Engineer: The target is cobalamin adenosyltransferase from Bacteria candidate phyla.

Target sequence: MKEKVDYSKIKKALEASEKKAAELGIAVSTAIVDQYGDLVGFSRMEGAIKISPKFAISKAYTAGTIGMATADMAAYAGEGKPYQGMTDLFGGELTVIAGGLPVKDGNKLVGGVGVGGSSDVSQDVECAQAALAVLS

Starting minibinder: SFPPTDPDAPPTPAENVAALRALRELAFRLGGEREVERFLNSPFARRLRARVESSPEATEEDRRRLAEIF

Analyst: Every structure and binding outcome here comes from prediction, and none is measured.

Engineer: What does the binder substitution pair p.Phe39Gln + p.Leu48Arg do?

Analyst: Phe39, in helix 2, rests against target Leu89 and Phe90, and Leu48, in helix 3, against target Tyr83. Predicted binding is about unchanged, so the starting design remains the parent sequence. Gln39 still touches Phe90 and hydrogen-bonds to its backbone, while Arg48 bonds to the backbone of target Pro82. These polar contacts may offset the lost packing.

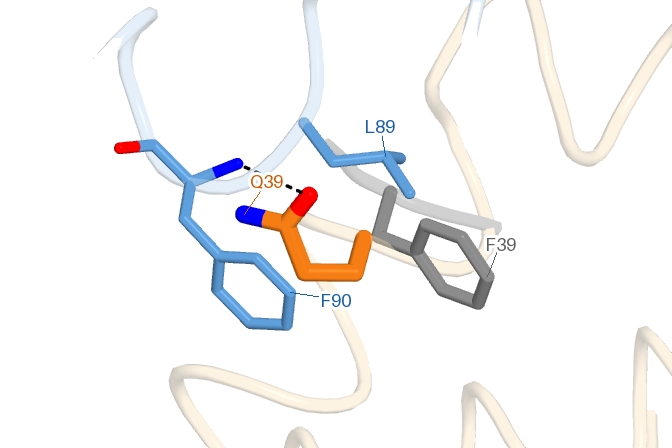
The p.Phe39Gln site, with the old side chain gray, the new one orange, and target Leu89 and Phe90 blue. Dashes in these pictures mark polar contacts in a single prediction; the discussion ignores those that don't recur across predictions.

Engineer: How about p.Leu23Arg?

Analyst: Leu23, in helix 1, lies against target Met86 and Phe90. This mutant is far inferior by the score and is dropped. It has no reliably modelled pose, probably because a charged group is costly to bury among those nonpolar side chains.

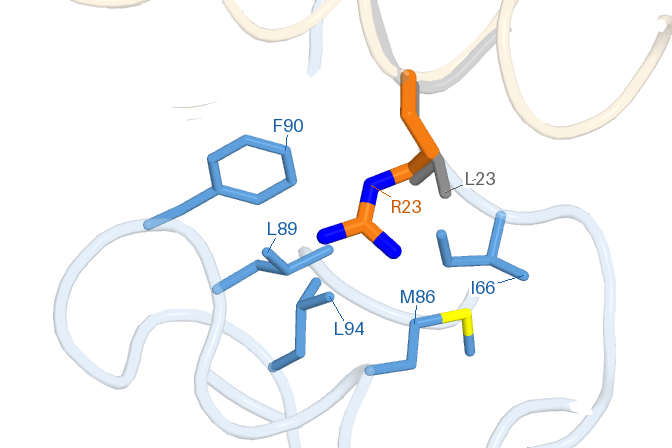
The p.Leu23Arg mutant overlaid on the parent's pose, near target Ile66, Met86, Leu89 and Phe90.

Engineer: What happens with p.Arg29Asn?

Analyst: Arg29, in helix 1, only grazes target Tyr36. The mutant is about level by the score, and the parent sequence stays. Asn29 makes no lasting contact with the target, which suggests the position contributes little in this design.

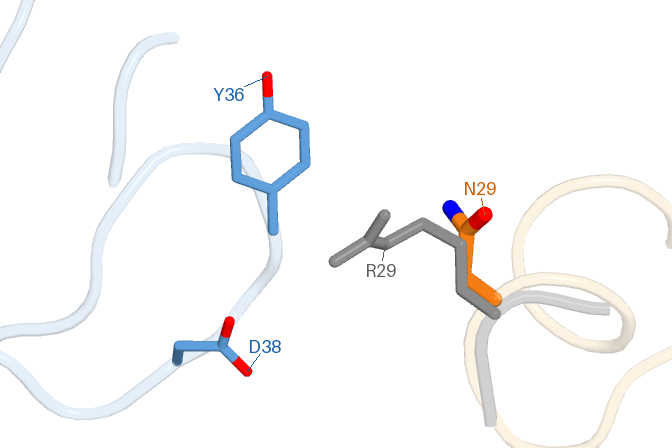
The p.Arg29Asn substitution beside target Tyr36 and Asp38.

Engineer: And p.Ala27Pro?

Analyst: Ala27 sits in helix 1, touching target Phe90. The substitution is predicted to diminish binding and is not kept. Pro27 still meets Phe90, but binder Leu30 and Glu35 lose contact with that ring. Proline lacks the amide hydrogen that a helix uses for backbone bonding, so it may distort this stretch.

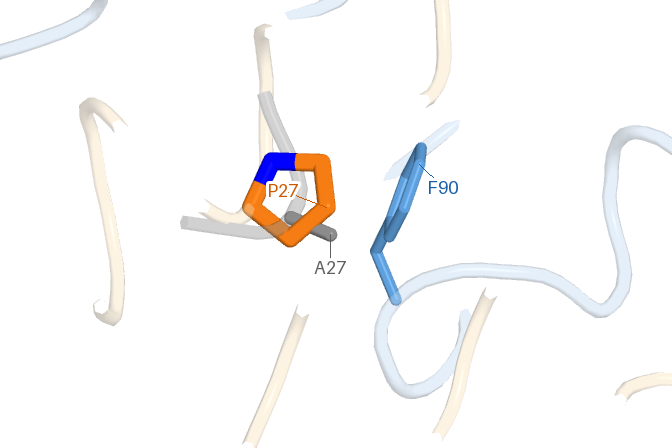
The p.Ala27Pro site and target Phe90.

Engineer: How does p.Leu23Phe fare?

Analyst: It replaces the helix 1 leucine that contacts target Met86 and Phe90. It is predicted to boost binding, and the mutant becomes the parent sequence. Phe23 keeps both partners and also reaches target Tyr83 and Leu89, so the larger ring seems to fill this hydrophobic patch more completely. Binder Thr5 gains a backbone hydrogen bond to target Tyr76, binder Arg29 bonds to the backbone of target Thr65, and binder Leu30 meets target Tyr36, although binder Phe2 and Pro3 give up some packing.

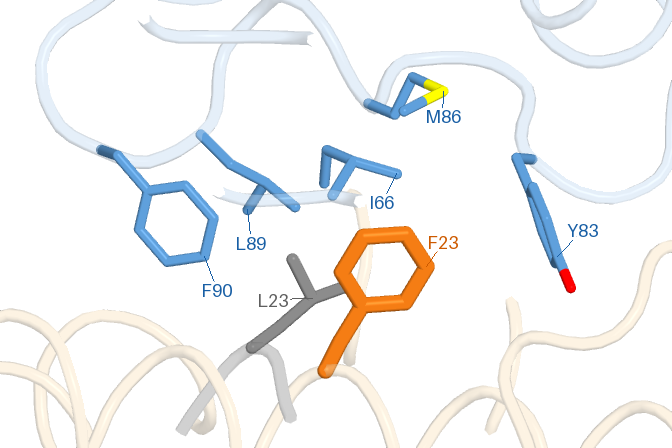
The p.Leu23Phe substitution among target Ile66, Tyr83, Met86, Leu89 and Phe90.

Engineer: What about p.Pro4Val + p.Ser42Val?

Analyst: Both are loop residues, with Pro4 brushing target Tyr76 and Ser42 brushing target Leu89. By the score the pair is inferior, so it is set aside. Val4 only skims target Met68 and Tyr76, Val42 skims Leu89, and binder Ala27 loses target Phe90. The added nonpolar surface apparently finds little to cover, but neither substitution can be blamed alone.

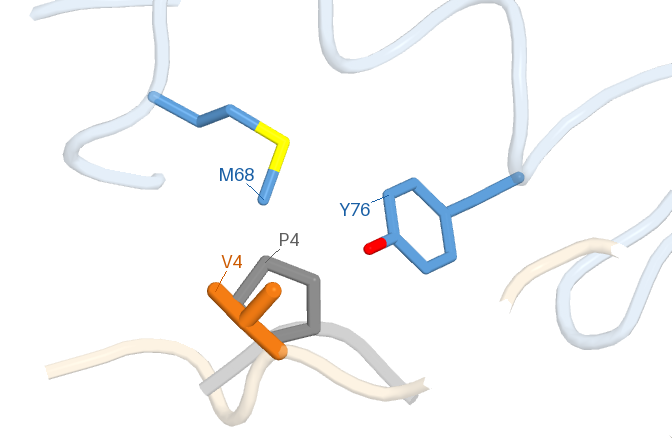
The p.Pro4Val site with target Met68 and Tyr76.

Engineer: What comes of p.Phe2Ile + p.Ala9Lys?

Analyst: In the binder's N-terminal loop, Phe2 leans on target Ile66 and Ala9 lightly touches target Pro82. The mutant is superior by the score, and both substitutions enter the parent sequence. Ile2 contacts Ile66 and target Tyr83, and forms a hydrogen bond with Ile66 between the two backbones. Binder Pro3 gains a backbone bond to Tyr83, while Lys9 remains marginal. The loop may be seated better, though this pair alone cannot assign the credit.

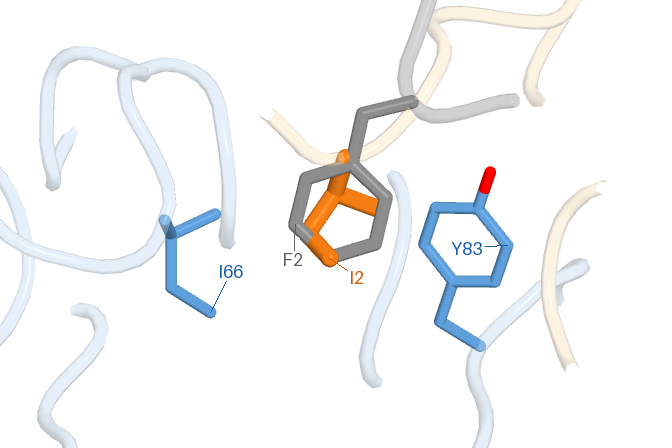
The p.Phe2Ile substitution next to target Ile66 and Tyr83.

Engineer: And p.Asp6Glu + p.Phe44Leu?

Analyst: Loop residue Asp6 hardly reaches target Pro82, while Phe44, in helix 3, nestles among target Tyr83, Gln84, Met86 and Leu89. The pair is predicted to diminish binding sharply and is discarded. Leu44 retains only Tyr83 and Met86, Glu6 has no stable partner, and binder Arg51 loses its bond to the backbone of target Lys81. Losing the broad ring is a plausible cause, but Glu6 may contribute.

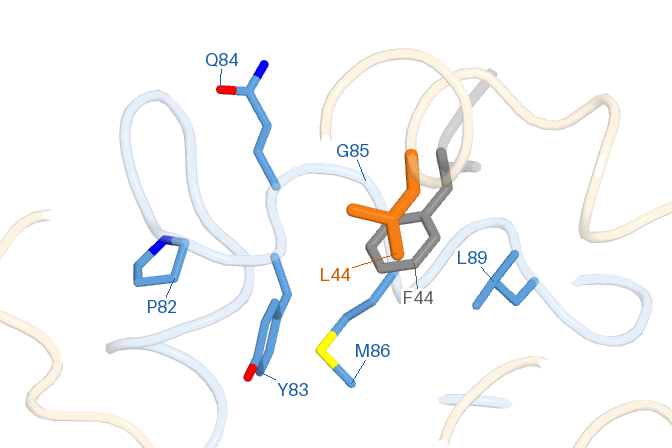
The p.Phe44Leu site with target residues including Tyr83, Gln84, Met86 and Leu89.

Engineer: What does p.Phe39Glu do?

Analyst: Phe39 now contacts target Leu89 from helix 2. The mutant is inferior by the score, leaving the parent sequence in place. Glu39 touches Leu89 and target Phe90 and bonds to the latter's backbone, but binder Ile2 loses its backbone bond to target Ile66, and binder Arg47 its packing against target Gln84. Since glutamine is tolerated here in the earlier pair, a negative charge beside nonpolar residues may be the problem.

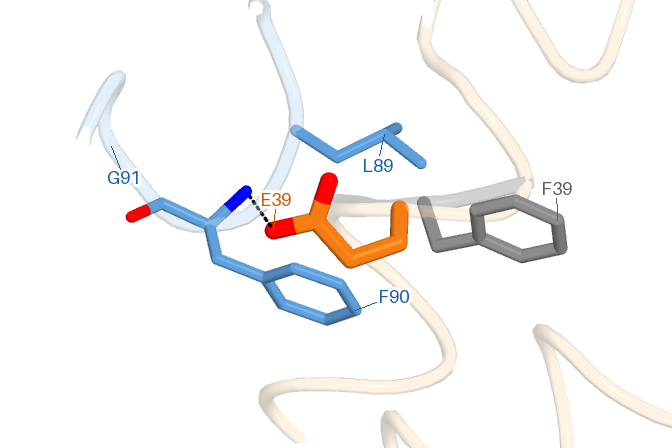
The p.Phe39Glu substitution alongside target Leu89, Phe90 and Gly91.

Engineer: How about p.Ile2Trp?

Analyst: Ile2 has its backbone bond to target Ile66 and lies against Ile66 and target Tyr83. Tryptophan is predicted to diminish binding, so isoleucine stays. Trp2 leaves Ile66 and lies on target Met68, Tyr83 and Met86. Binder Pro3 and Pro4 find new contacts, but Pro3 and Thr5 lose their backbone bonds to target Tyr83 and Tyr76, respectively. The bulky ring seems to push the loop into a less favorable arrangement.

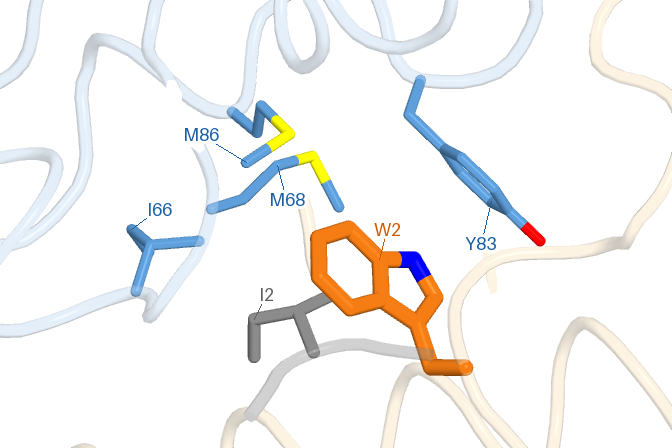
The p.Ile2Trp site, with the parent overlaid on the mutant's pose, near target Ile66, Met68, Tyr83 and Met86.

Engineer: What happens with p.Leu26Ile?

Analyst: Leu26, in helix 1, touches target Thr65 and Phe90. Predicted binding holds about steady, and the substitution is not carried forward. Ile26 keeps Phe90 and trades Thr65 for target Ile66. Binder Thr5 gains packing while binder Ile2 loses its backbone bond, so the changes may roughly cancel.

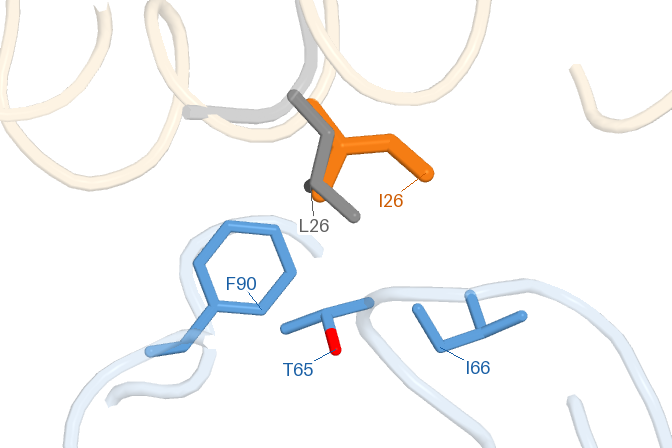
The p.Leu26Ile substitution with target Thr65, Ile66 and Phe90.

Engineer: And p.Asp8Asn + p.Ala27Ser?

Analyst: Loop residue Asp8 forms a salt bridge with target Lys81, and Ala27 now just grazes target Phe90. The score shows a near tie, so the parent sequence stands. Asn8 hydrogen-bonds to Lys81, perhaps replacing much of what the charge pair provides, and the small Ser27 touches Phe90 as lightly as alanine does.

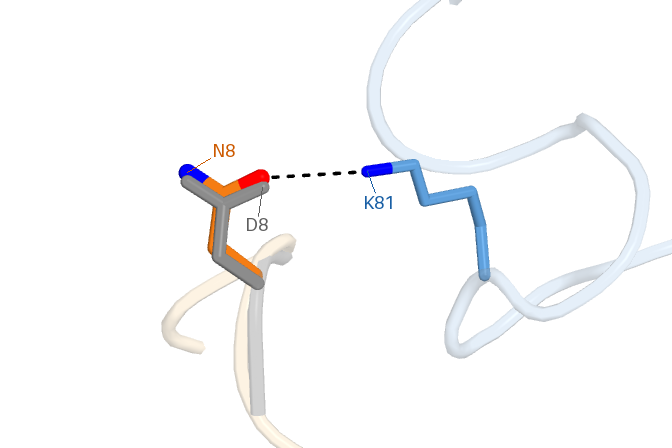
The p.Asp8Asn site and target Lys81.

Engineer: How does p.Pro4Met fare?

Analyst: Pro4, in the N-terminal loop, makes only glancing contact with target Tyr76. Methionine is predicted to boost binding and joins the parent sequence. Met4 settles against target Met68, although binder Ile2 loses its backbone bond to target Ile66. A long, flexible side chain probably reaches a surface that the shorter valine only skims.

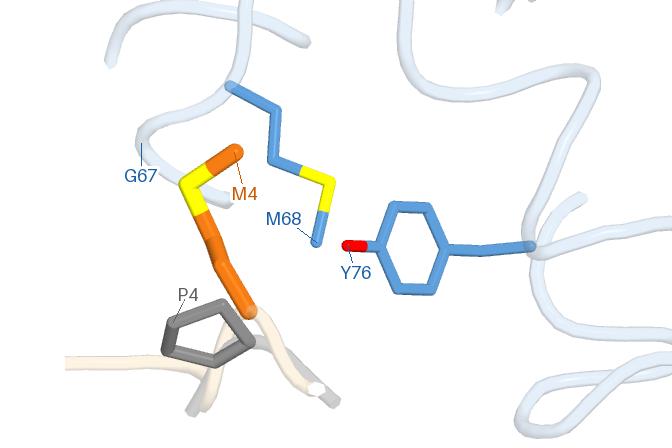
The p.Pro4Met substitution near target Gly67, Met68 and Tyr76.

Engineer: What about p.Pro11Glu + p.Phe44Asp?

Analyst: Loop residue Pro11 rests on target Pro82, and Phe44 on target Tyr83, Gln84, Met86 and Leu89. By the score this mutant is greatly inferior, and it is dropped. Its pose is too uncertain to read contacts from. A carboxylate in the ring's largely nonpolar site is probably costly, though the two substitutions are not separated here.

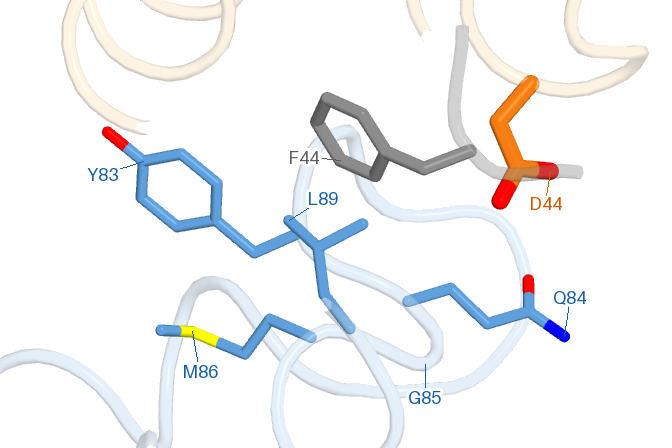
The p.Phe44Asp site with target Tyr83, Gln84, Gly85, Met86 and Leu89.

Engineer: What does p.Phe44Met do?

Analyst: It changes only the helix 3 ring that meets target Tyr83, Gln84, Met86 and Leu89. The substitution is predicted to diminish binding, so Phe44 stays. Met44 keeps all those partners except Gln84. Hydrophobicity alone seems insufficient, and a flat, rigid ring probably fits this target loop better.

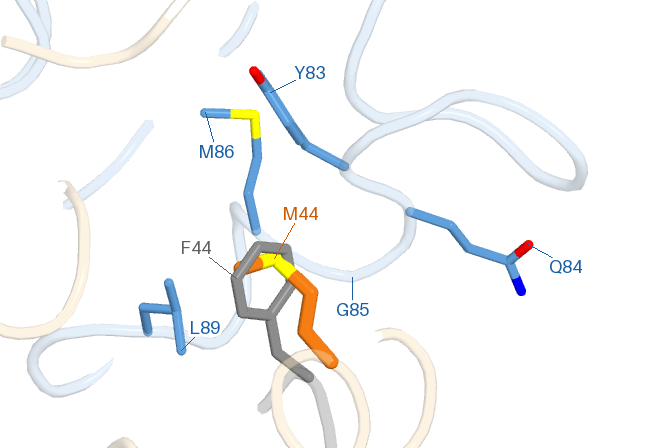
The p.Phe44Met substitution beside target Tyr83, Gln84, Gly85, Met86 and Leu89.

Engineer: And p.Pro11Lys?

Analyst: Pro11 lies against target Pro82 from the binder's N-terminal loop. The mutant is inferior by the score and is not retained. Lys11 still touches Pro82, so the contacts do not explain the result. Proline may help by stiffening the loop.

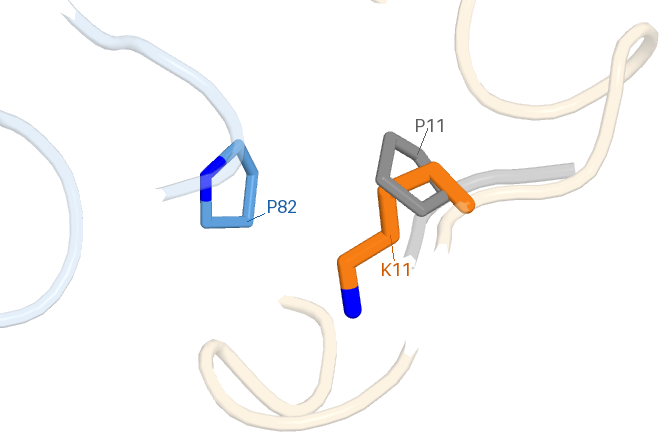
The p.Pro11Lys site and target Pro82.

Engineer: What comes of p.Ile2Phe?

Analyst: Ile2 currently contacts target Ile66 and Tyr83. Restoring the starting phenylalanine is predicted to diminish binding, so the parent sequence is unchanged. Phe2 touches only Ile66, and binder Arg47 loses its packing against target Gln84. Because binder Lys9 stays in place, this mutant isolates a benefit from isoleucine, whose compact shape seems to fit better than either aromatic side chain.

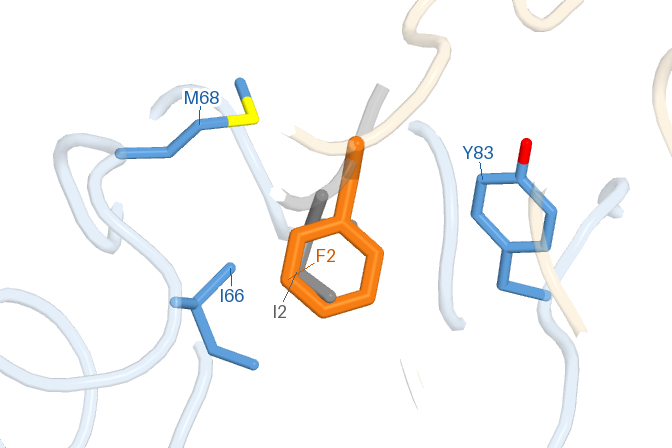
The p.Ile2Phe substitution with target Ile66, Met68 and Tyr83.

Engineer: How about p.Pro7Ser + p.Phe44Ile?

Analyst: Loop residue Pro7 covers target Ala75 and Tyr76, while Phe44 sits against target Tyr83, Gln84, Met86 and Leu89. The pair is far inferior by the score and is left behind. Ser7 keeps proline's partners, Ile44 swaps Gln84 for target Gly85, and binder Asp8 loses its salt bridge to target Lys81. A looser loop and the missing ring could both contribute.

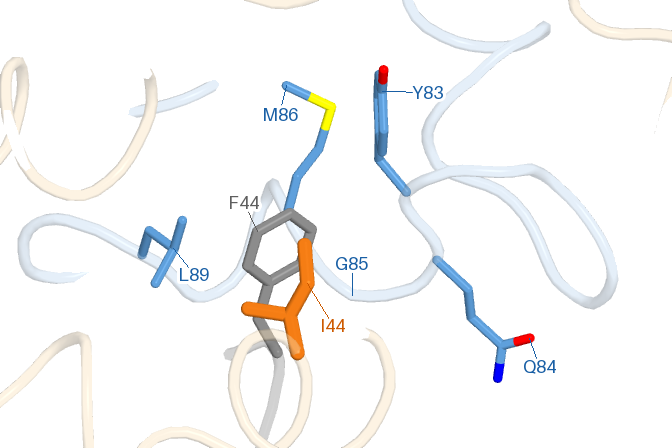
The p.Phe44Ile site among target Tyr83, Gln84, Gly85, Met86 and Leu89.

Engineer: What happens with p.Leu30Phe?

Analyst: Leu30, in helix 1, contacts target Tyr36, Thr65 and Phe90. Predicted binding is much the same, and leucine stays. Phe30 meets target Phe90 and Glu93, and binder Phe23 and Ala27 gain contact with Phe90. However, Phe23 loses target Met86, and binder Arg29 loses its bonds to the backbones of target Gln35 and Thr65. The ring appears to redistribute contacts without a net gain.

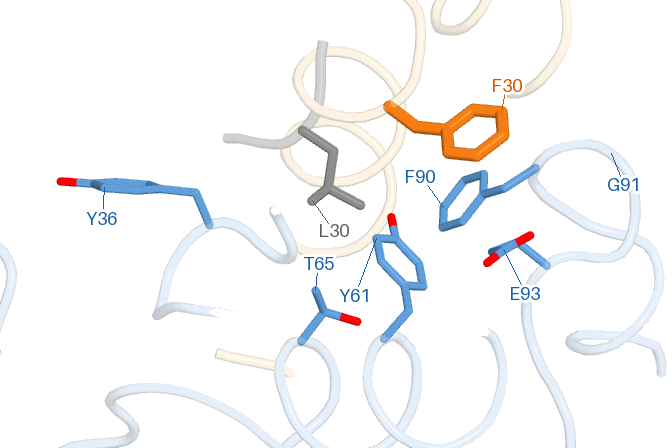
The p.Leu30Phe substitution with target residues including Tyr36, Thr65, Phe90 and Glu93.

Engineer: Which design is best overall?

Analyst: It carries p.Phe2Ile + p.Pro4Met + p.Ala9Lys + p.Leu23Phe. It is far superior to the starting design by the score, and its interface is predicted with confidence.

Final sequence: SIPMTDPDKPPTPAENVAALRAFRELAFRLGGEREVERFLNSPFARRLRARVESSPEATEEDRRRLAEIF

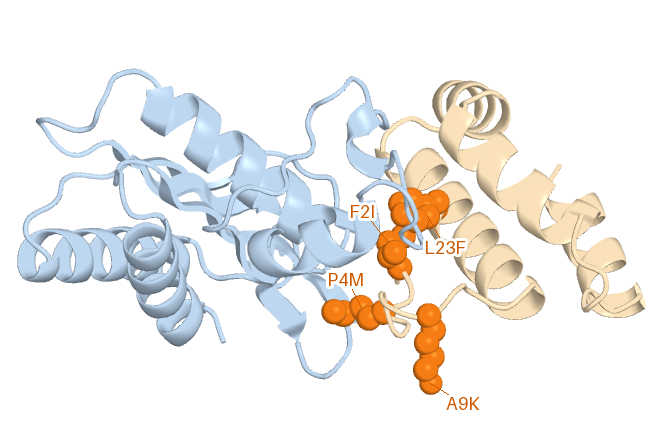
The whole final complex, with the target pale blue, the binder pale orange, and side chains that differ from the start as orange spheres.

Engineer: What does this target want from a binder?

Analyst: The predictions favor hydrophobic cover over target Tyr83, Met86, Leu89 and Phe90, centered on phenylalanines at binder positions 23 and 44 and flanked by binder Leu26, Leu30 and Phe39. In the binder's N-terminal loop, they favor a compact isoleucine at 2 against target Ile66 and Tyr83, a long methionine at 4 reaching target Met68, and proline at 11 against target Pro82.

Polar contacts surround that core. Binder Arg29, Arg47 and Arg51 bond to the target backbone, and binder Asp8 pairs with target Lys81, where a neutral hydrogen bond also seems adequate. Binder positions 26 and 30 tolerate the other nonpolar side chains tried.

On the binder, the predictions disfavor arginine at 23, glutamate at 39, lysine at 11, proline within helix 1 at 27, and large aromatics at 2. Every mutant lacking Phe44 is inferior by the score, even when the replacement is hydrophobic, so they favor keeping that ring.